# A nanobody against the allophycocyanin alpha chain

An aspartate sits on a helix of the allophycocyanin alpha chain from Synechocystis sp., a charged side chain with tyrosines and hydrophobic residues for neighbours. This light-harvesting protein is our target, and the binder is a nanobody that meets it with CDR3, parts of CDR1 and CDR2, and one face of the framework. All structures and binding effects here are computed, and it would take experiments to confirm them.

Target sequence: SIVTKSIVNADAEARYLSPGELDRIKAFVTGGAARLRIAETLTGSRETIVKQAGDRLFQKRPDIVSPGGNAYGEEMTATCLRDMDYYLRLVTYGVVSGDVTPIEEIGLVGVREMYRSLGTPIEAVAQSVREMKEVASGLMSSDDAAEASAYFDFVIGKMS

Starting nanobody: QVQLQESGGGLVQPGGSLRLSCAASGYTISDYFMNWVRQAPGEGREWVSGIDGGSGATYYADSVKGRFTIARDNVKNTLYLLMDSLKSDDTAVYYCARIPRPGRWFKRFDYWGQGTQVTVSS

In silico complex, binder last:
Amino acid sequence: SIVTKSIVNADAEARYLSPGELDRIKAFVTGGAARLRIAETLTGSRETIVKQAGDRLFQKRPDIVSPGGNAYGEEMTATCLRDMDYYLRLVTYGVVSGDVTPIEEIGLVGVREMYRSLGTPIEAVAQSVREMKEVASGLMSSDDAAEASAYFDFVIGKMS
Amino acid sequence: QVQLQESGGGLVQPGGSLRLSCAASGYTISDYFMNWVRQAPGEGREWVSGIDGGSGATYYADSVKGRFTIARDNVKNTLYLLMDSLKSDDTAVYYCARIPRPGRWFKRFDYWGQGTQVTVSS
């Protein structure tokens, strides 16, 4: 987190926190209510977000739910939706922490290279996260949606 | 309880070889996608190689292709990484990491070992 990073940096130099570091910590604390509200909305609506985003994804990418597609059949469709739920959960970690680092370190290690090697349809995975962003944005204020979108966009960008 | 324990790290000269092992317990590696991930000092984690525990299909990052070989022994429930032609930039802590099946759509590491240090130095 920004708090931990600031402390580690200061201690490495045997110094007290700078005015700039304290300003960043203050901004982080001040934004905490919004971050918690966003995370609560995403968590509380996770089933709706994943279901509706999945429906939108399958309409836009019928190839993945057709014979030969990575989400074809009841079991593979359920696996796709479970994996989308995982991406949504990673977004909530980023939102709560005010930092994309937990998203990257927990869920995005080697994602592009590994997916290409394994034949995972990275463009469809990216689209699934876009659909979740769109559904989630409709469940909150425009200001909250703008803040949440930064975290969704980080995940999407790592897959593009 | 799932546990992954790496061993076999050490100090080696450039051009040398090293064999890492990862003893898995609490599950059967044949049912999972098993991986090596490394982290150099001050760097982020980098996926190195993976193997499908069932089929035996192997996958490698470009940076190690042709030099590293991943293998598993389903009887001993153990994952291996044979590292040849080691370079100084291979210096890192190497972690064994598991991806749950069926993970065809999304890849996430659900369990990590404690890591073993590999140092490539003159």

Numbering is sequential along each chain and follows no antibody scheme, and the aspartate is target D83. Each mutant is made from, and compared with, the baseline, meaning the best design so far.

## CDR3 around target D83

Computed for Y59V, F106W and R108L together: much weaker binding to the target. In the baseline, binder Y59 lies against target S117 and L118, binder F106 against target D83 and Y87, and binder R108 against target Y86. The mutant cannot be placed reliably on the target, so its contacts offer no explanation, and no single swap can be blamed.

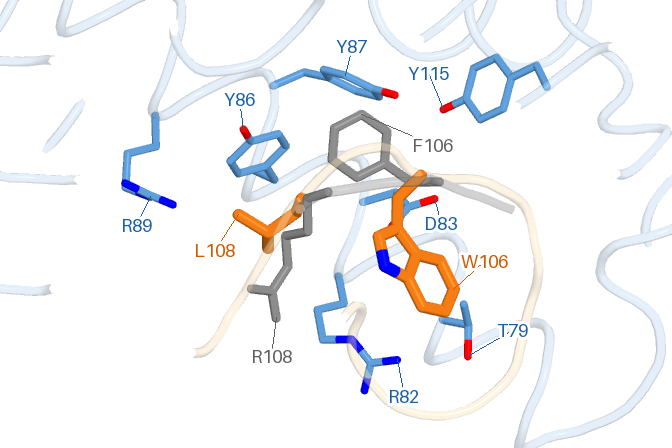
Binder swaps F106W and R108L near target D83, Y86, Y87 and R89, with old side chains in gray, new ones in orange and target residues in blue. These views use one predicted model apiece and draw its polar contacts as dashes; the text follows the consensus of the predictions, so the two can differ.

Mutant W105N has far lower predicted affinity than the baseline. Binder W105 occupies a largely hydrophobic pocket formed by target I64, N70, C80, P121 and A124. With asparagine, no dependable binding mode emerges. A small polar side chain presumably fills this space poorly and pays a price for leaving water.

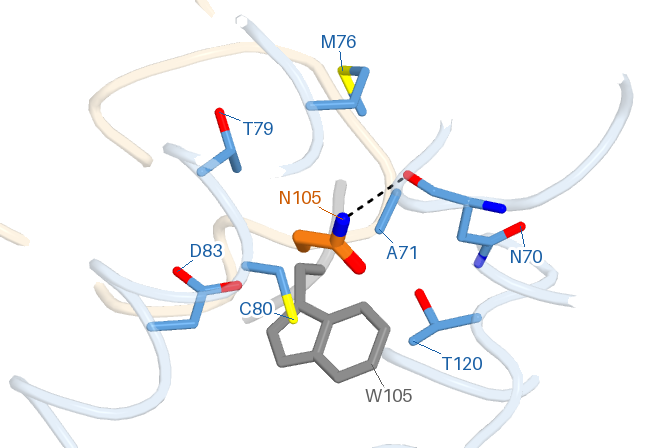
Binder swap W105N with target N70, M76, C80 and D83.

The change F106A tightens the binder's predicted hold on the target. Alanine gives up the ring's contacts with target D83 and Y87 but keeps the backbone hydrogen bond to D83. Elsewhere, binder D62 gains a salt bridge to target R116, while binder W105 and K107 shed some contacts. The ring may be more bulk than this spot comfortably takes. F106A joins the baseline.

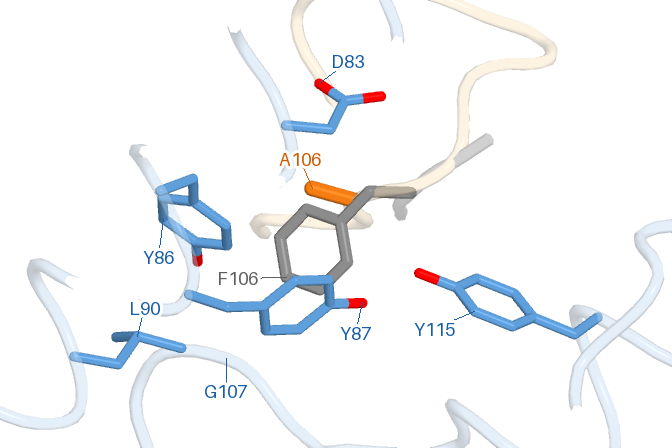
Binder swap F106A with target D83, Y86, Y87 and Y115.

## The hydrophobic pocket and its rim

Computed for Y59F, W105R and F109W: much weaker binding. Baseline W105 now reaches target L57 and V125 in the pocket, while binder F109 rests on target V109 and M114. The mutant's position on the target is uncertain. Putting a charge in a hydrophobic pocket is a plausible cause, although the other swaps may contribute.

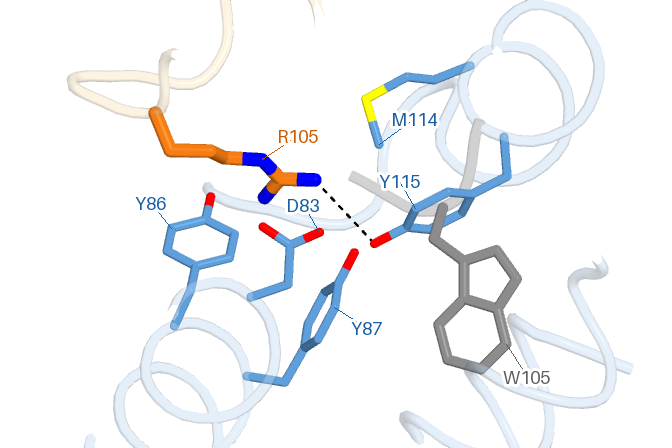
Binder swap W105R, with the old binder laid onto the new pose, near target D83, Y86, Y87, M114 and Y115.

For mutant A106I, predicted affinity is probably lower than the baseline's. Isoleucine keeps the backbone bond to target D83 and adds contact with target D83, Y86 and Y87. Binder R101 gains a salt bridge to target D83, while binder I99 leaves target M114. These mostly added contacts do not explain a decline, a reminder that touching more need not mean fitting better.

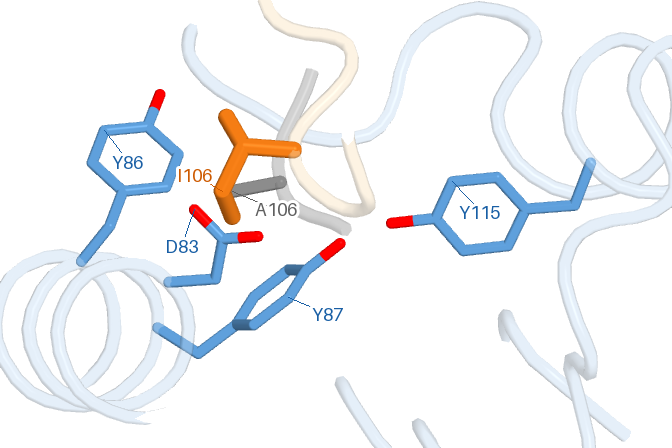
Binder swap A106I with target D83, Y86, Y87 and Y115.

The combined change P102M, R104M and W105F makes the modelled hold far tighter. Binder P102 has no lasting contact, whereas M102 reaches target L118. Binder R104 only grazes the surface, whereas M104 lies along target N70, M76, T79 and C80 and bonds to D83 through its backbone. Binder F105 stays in the pocket, trades target I64 for P121 and S128, and makes backbone bonds to target D83 and Y87.

Flexible nonpolar side chains and a smaller ring may let the loop seat more closely, but the credit belongs to the set. All three swaps enter the baseline.

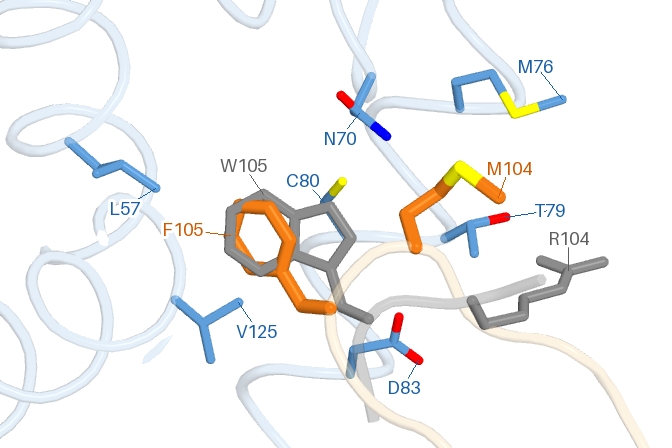
Binder swaps W105F and R104M with target L57, N70, M76, C80, D83 and V125.

Computed for R101Q, F105Y and R108Y: much weaker binding. The swaps remove arginines that sit near target R82 and R89, which might be expected to ease repulsion, yet no convincing complex results. Tyrosine at binder 105 would bring a hydroxyl toward target L57 and V125, where it may lack a partner. That remains a guess, since the swaps come together.

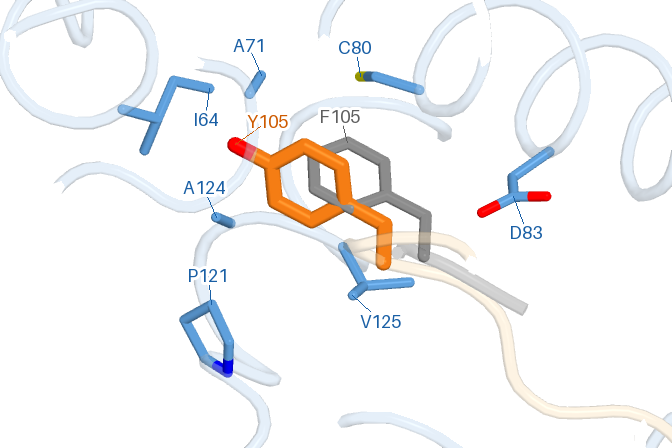
Binder swap F105Y with target I64, C80, P121, A124 and V125.

The mutant carrying R101K, M104Y and A106G has far lower predicted affinity. Binder Y104 only brushes target N70, Y115 and T120, abandoning the methionine's place on the rim and its backbone bond to target D83. Binder G106 keeps its own bond to D83 but loses the contact that alanine makes with target Y86 and Y87 in this baseline, and binder K101 finds no stable partner. Binder F105 also loses its bond to D83, which suggests that the loop shifts.

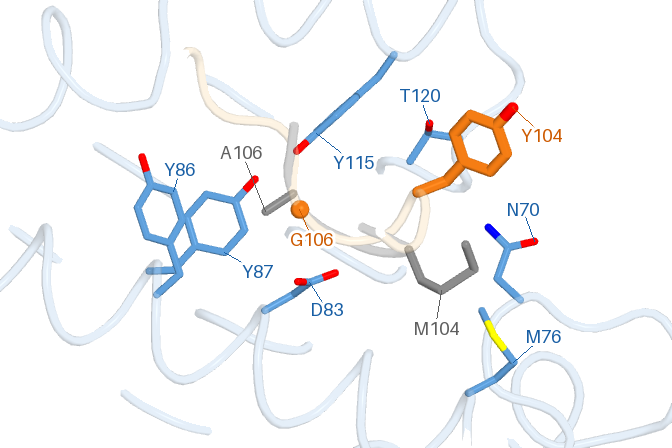
Binder swaps M104Y and A106G with target N70, M76, D83, Y86 and Y87.

The change F105M loosens the predicted hold. Methionine preserves the backbone bonds to target D83 and Y87 and still touches target C80, A124 and V125, but it no longer reaches L57, P121 or S128. Hydrophobicity alone seems insufficient here: a broad, rigid ring probably fills the pocket better than a slender chain.

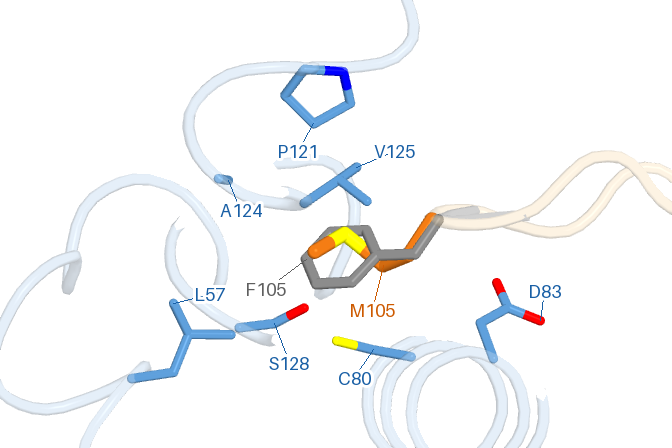
Binder swap F105M with target L57, C80, P121, V125 and S128.

## The target surface from Y86 across to L118

Computed for R101W, K107V and R108M: much weaker binding. Baseline K107 stretches across target M114, Y115 and L118, with a hydrogen bond to target T120 and a backbone bond to Y115. The shorter valine keeps only the contact with M114 and Y115. Binder W101 gains contact with target T79, R82 and D83, and binder M108 still meets target Y86, but the combination loses regardless.

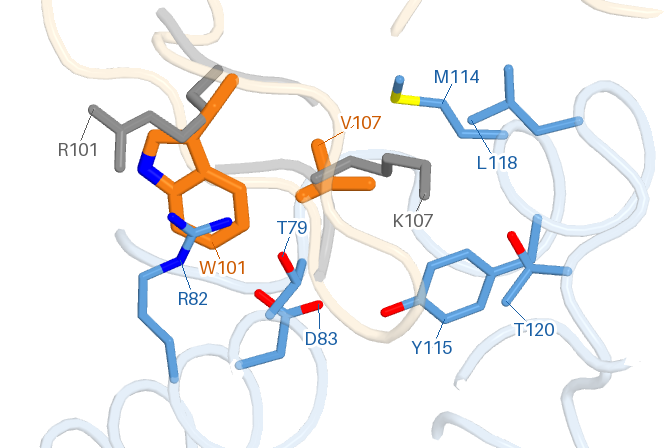
Binder swaps K107V and R101W with target T79, R82, D83, M114, Y115 and L118.

Mutant K107P has far lower computed affinity than the baseline. Proline touches target V111, M114 and Y115, but misses L118 and makes neither of the lysine's hydrogen bonds. Binder D62 also loses its backbone bond to target E113. The lost reach toward L118 may matter, as may the constraint proline places on the loop.

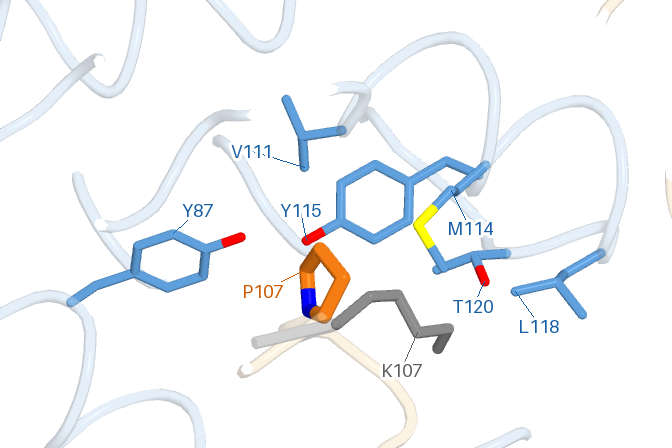
Binder swap K107P with target V111, M114, Y115, L118 and T120.

With D52S, M104F and K107R, the expected hold is far looser. Binder D52, in CDR2, has no persistent target contact, while M104 and K107 both lie directly against the target. The mutant has no trustworthy placement, so the cause stays open. Keeping the positive charge at binder 107 is not enough to protect this combination.

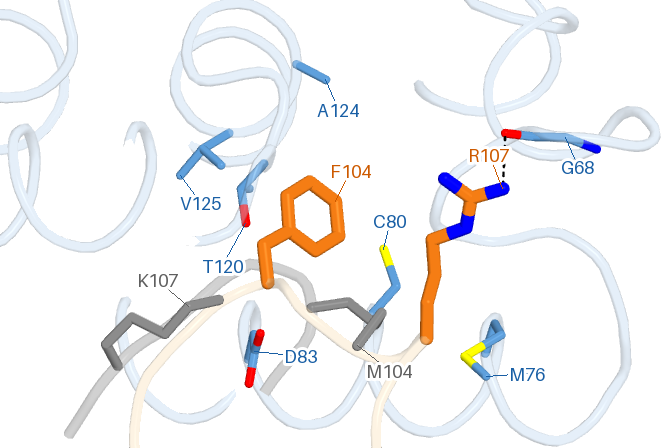
Binder swaps M104F and K107R with target M76, C80, D83 and T120.

Computed for M104R, A106I and K107I: much weaker binding. The replaced residues sit on either side of binder F105, with backbone bonds to target D83 or Y115. Again the complex is too uncertain for new contacts to be read. Adjacent isoleucines, which branch close to the backbone, might hinder the loop, but their effect cannot be separated from the arginine's.

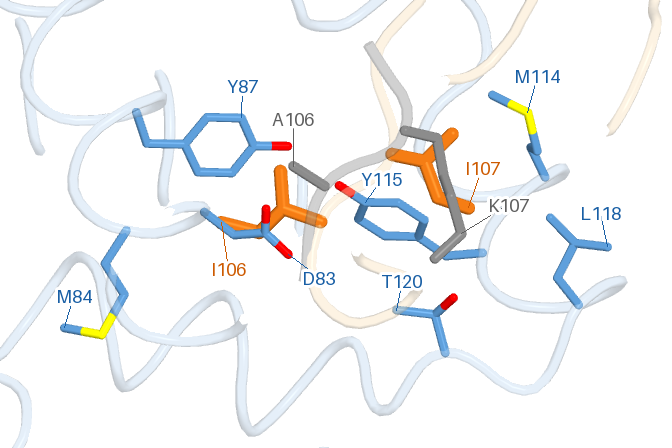
Binder swaps A106I and K107I with target D83, Y87, M114, Y115 and L118.

For mutant A106L, modelled affinity is lower. Leucine touches the same target residues as alanine, D83, Y86 and Y87, and keeps the backbone bond. Farther away, binder V37 parts from target V109 and binder W47 from target S117. The extra bulk finds no new partner and may nudge the framework aside, a reading consistent with alanine's edge over phenylalanine and probable edge over isoleucine.

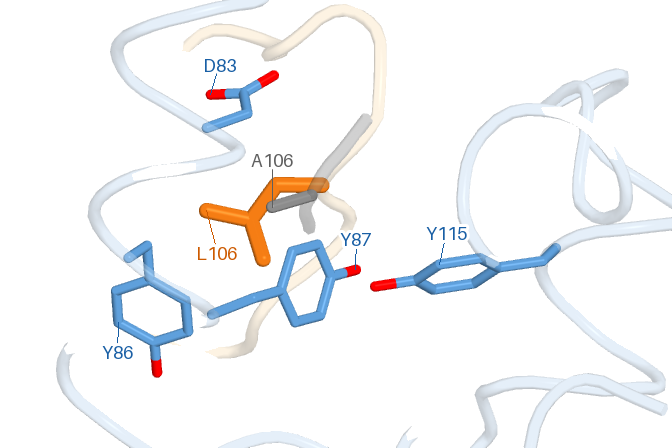
Binder swap A106L with target D83, Y86, Y87 and Y115.

The change K107M leaves the predicted hold far looser. Although similar to lysine in length, methionine settles against target V111, M114 and Y115, losing L118 and the hydrogen bonds. The salt bridge from binder D62 to target R116 also goes. Valine, proline and methionine all miss L118, which suggests that where this side chain lies matters more than being nonpolar.

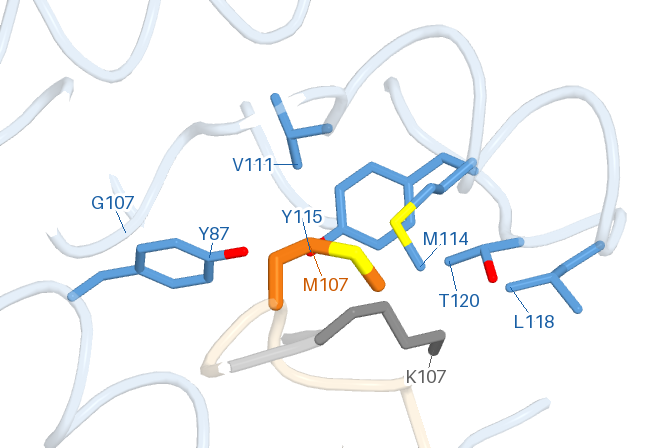
Binder swap K107M with target V111, M114, Y115, L118 and T120.

## The charged edge at target R82 and R89

Computed for R108G: much weaker binding. Binder R108 leans on target Y86, close to the like charge of target R89. Glycine removes that repulsion but only skims target Y86 and I106, and binder D62 loses its salt bridge. The long side chain's contact with Y86 may outweigh its electrostatic cost, and glycine may also make the loop too flexible.

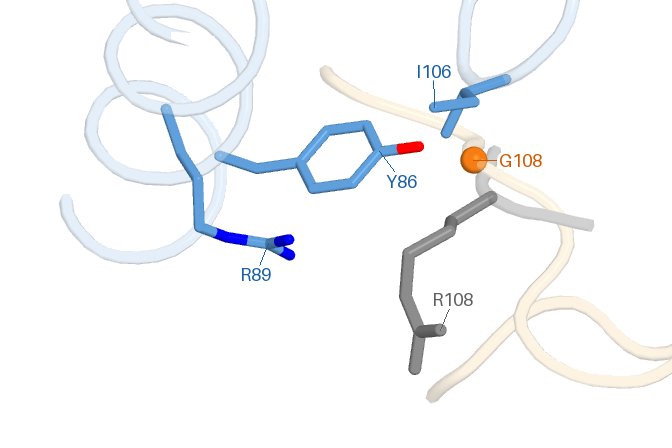
Binder swap R108G with target Y86, R89 and I106.

The mutant carrying R101E, M104Y and R108K has about the same predicted affinity as the baseline. Binder E101 forms a salt bridge with target R82, and binder K108 forms one with target D83 while staying against Y86. Binder Y104 here reproduces the methionine's contacts, unlike in its earlier combination, so its fit seems to depend on its neighbours. Binder W47 loses target S117 and binder D62 loses target R116, perhaps offsetting the gains. The baseline stays as it is.

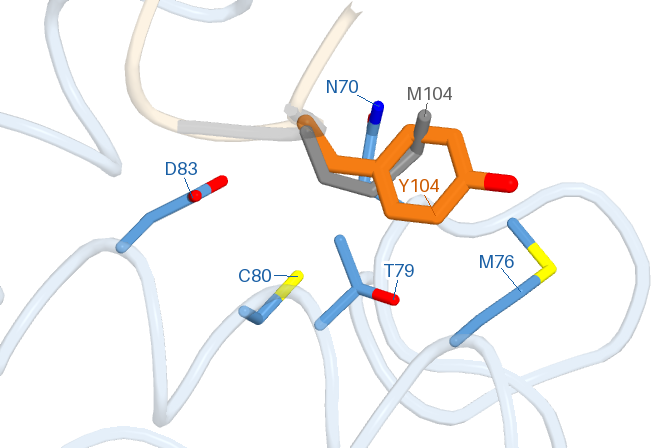
Binder swap M104Y with target N70, M76, T79, C80 and D83.

## CDR3 against target M114, Y115 and L118

The change K107F tightens the predicted hold. Phenylalanine gives up the lysine's hydrogen bonds but still covers target M114, Y115 and L118. Binder M102 and M104 gain backbone bonds to target R82 and N70, respectively, although binder V37 and I99 lose contacts. The lysine's charge and bonds thus appear dispensable when a flat ring spans this hydrophobic patch. K107F joins the baseline.

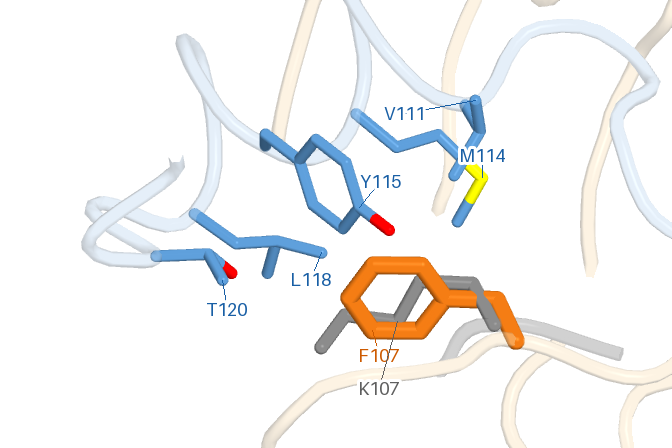
Binder swap K107F with target V111, M114, Y115, L118 and T120.

Computed for M102P, A106I and F107P: much weaker binding. Binder I106 leaves target D83 and takes over the M114, Y115 and L118 patch. Binder P107 is left with faint contact near target D83 and Y86, and binder P102 hardly reaches target R82 or L118. The loop appears to slip out of register, possibly because the prolines restrict its backbone, though no swap is isolated here.

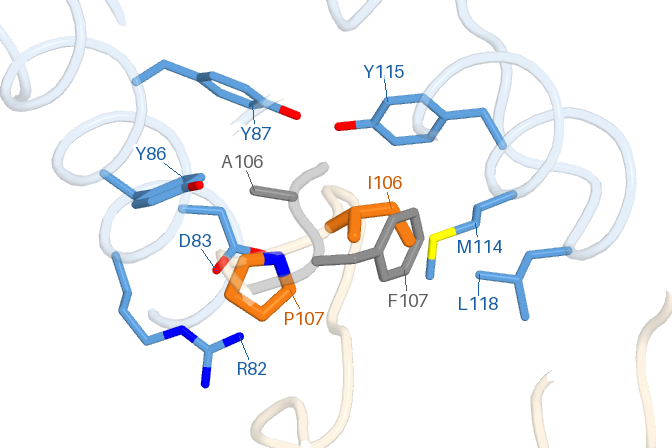
Binder swaps A106I and F107P with target D83, Y86, M114, Y115 and L118.

## The interface as a whole

The best design carries P102M, R104M, W105F, F106A and K107F, and is predicted to bind far better than the starting nanobody.

Final sequence: QVQLQESGGGLVQPGGSLRLSCAASGYTISDYFMNWVRQAPGEGREWVSGIDGGSGATYYADSVKGRFTIARDNVKNTLYLLMDSLKSDDTAVYYCARIPRMGMFAFRFDYWGQGTQVTVSS

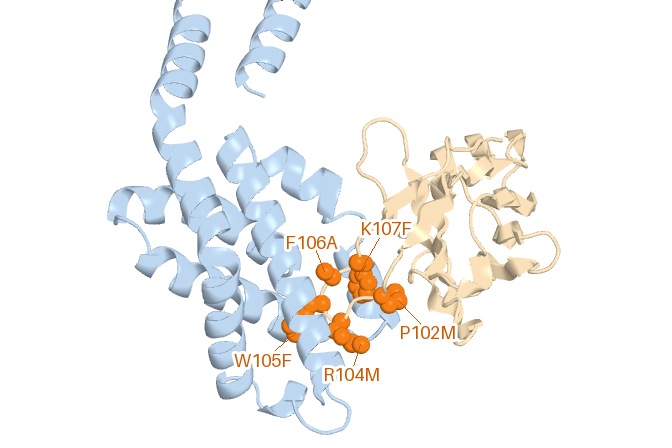
The whole final complex, with the target in pale blue, the binder in pale orange and the side chains that differ from the start as orange spheres.

The predictions favor a CDR3 that meets target D83 with its backbone, at binder positions 104 to 106, and covers the surrounding surface with nonpolar side chains. Binder 105 does best as a hydrophobic aromatic residue, phenylalanine in the best design, in the pocket by target L57, C80 and V125. Binder 106 favors a small alanine, and binder 107 a phenylalanine spanning target M114, Y115 and L118.

Methionines suit binder 102 and 104, although their benefit is seen only together with W105F. Binder 108 favors a long side chain against target Y86, arginine or, in one combination, lysine. Outside CDR3, binder R45, W47 and Y59 to D62 support the interface along target E105 to L118.

The predictions argue against polar or charged side chains in the pocket, added bulk at binder 106, proline or other residues at binder 107 that miss target L118, and glycine at binder 108. They favor a loop that fits as a whole over one that merely collects extra contacts or salt bridges.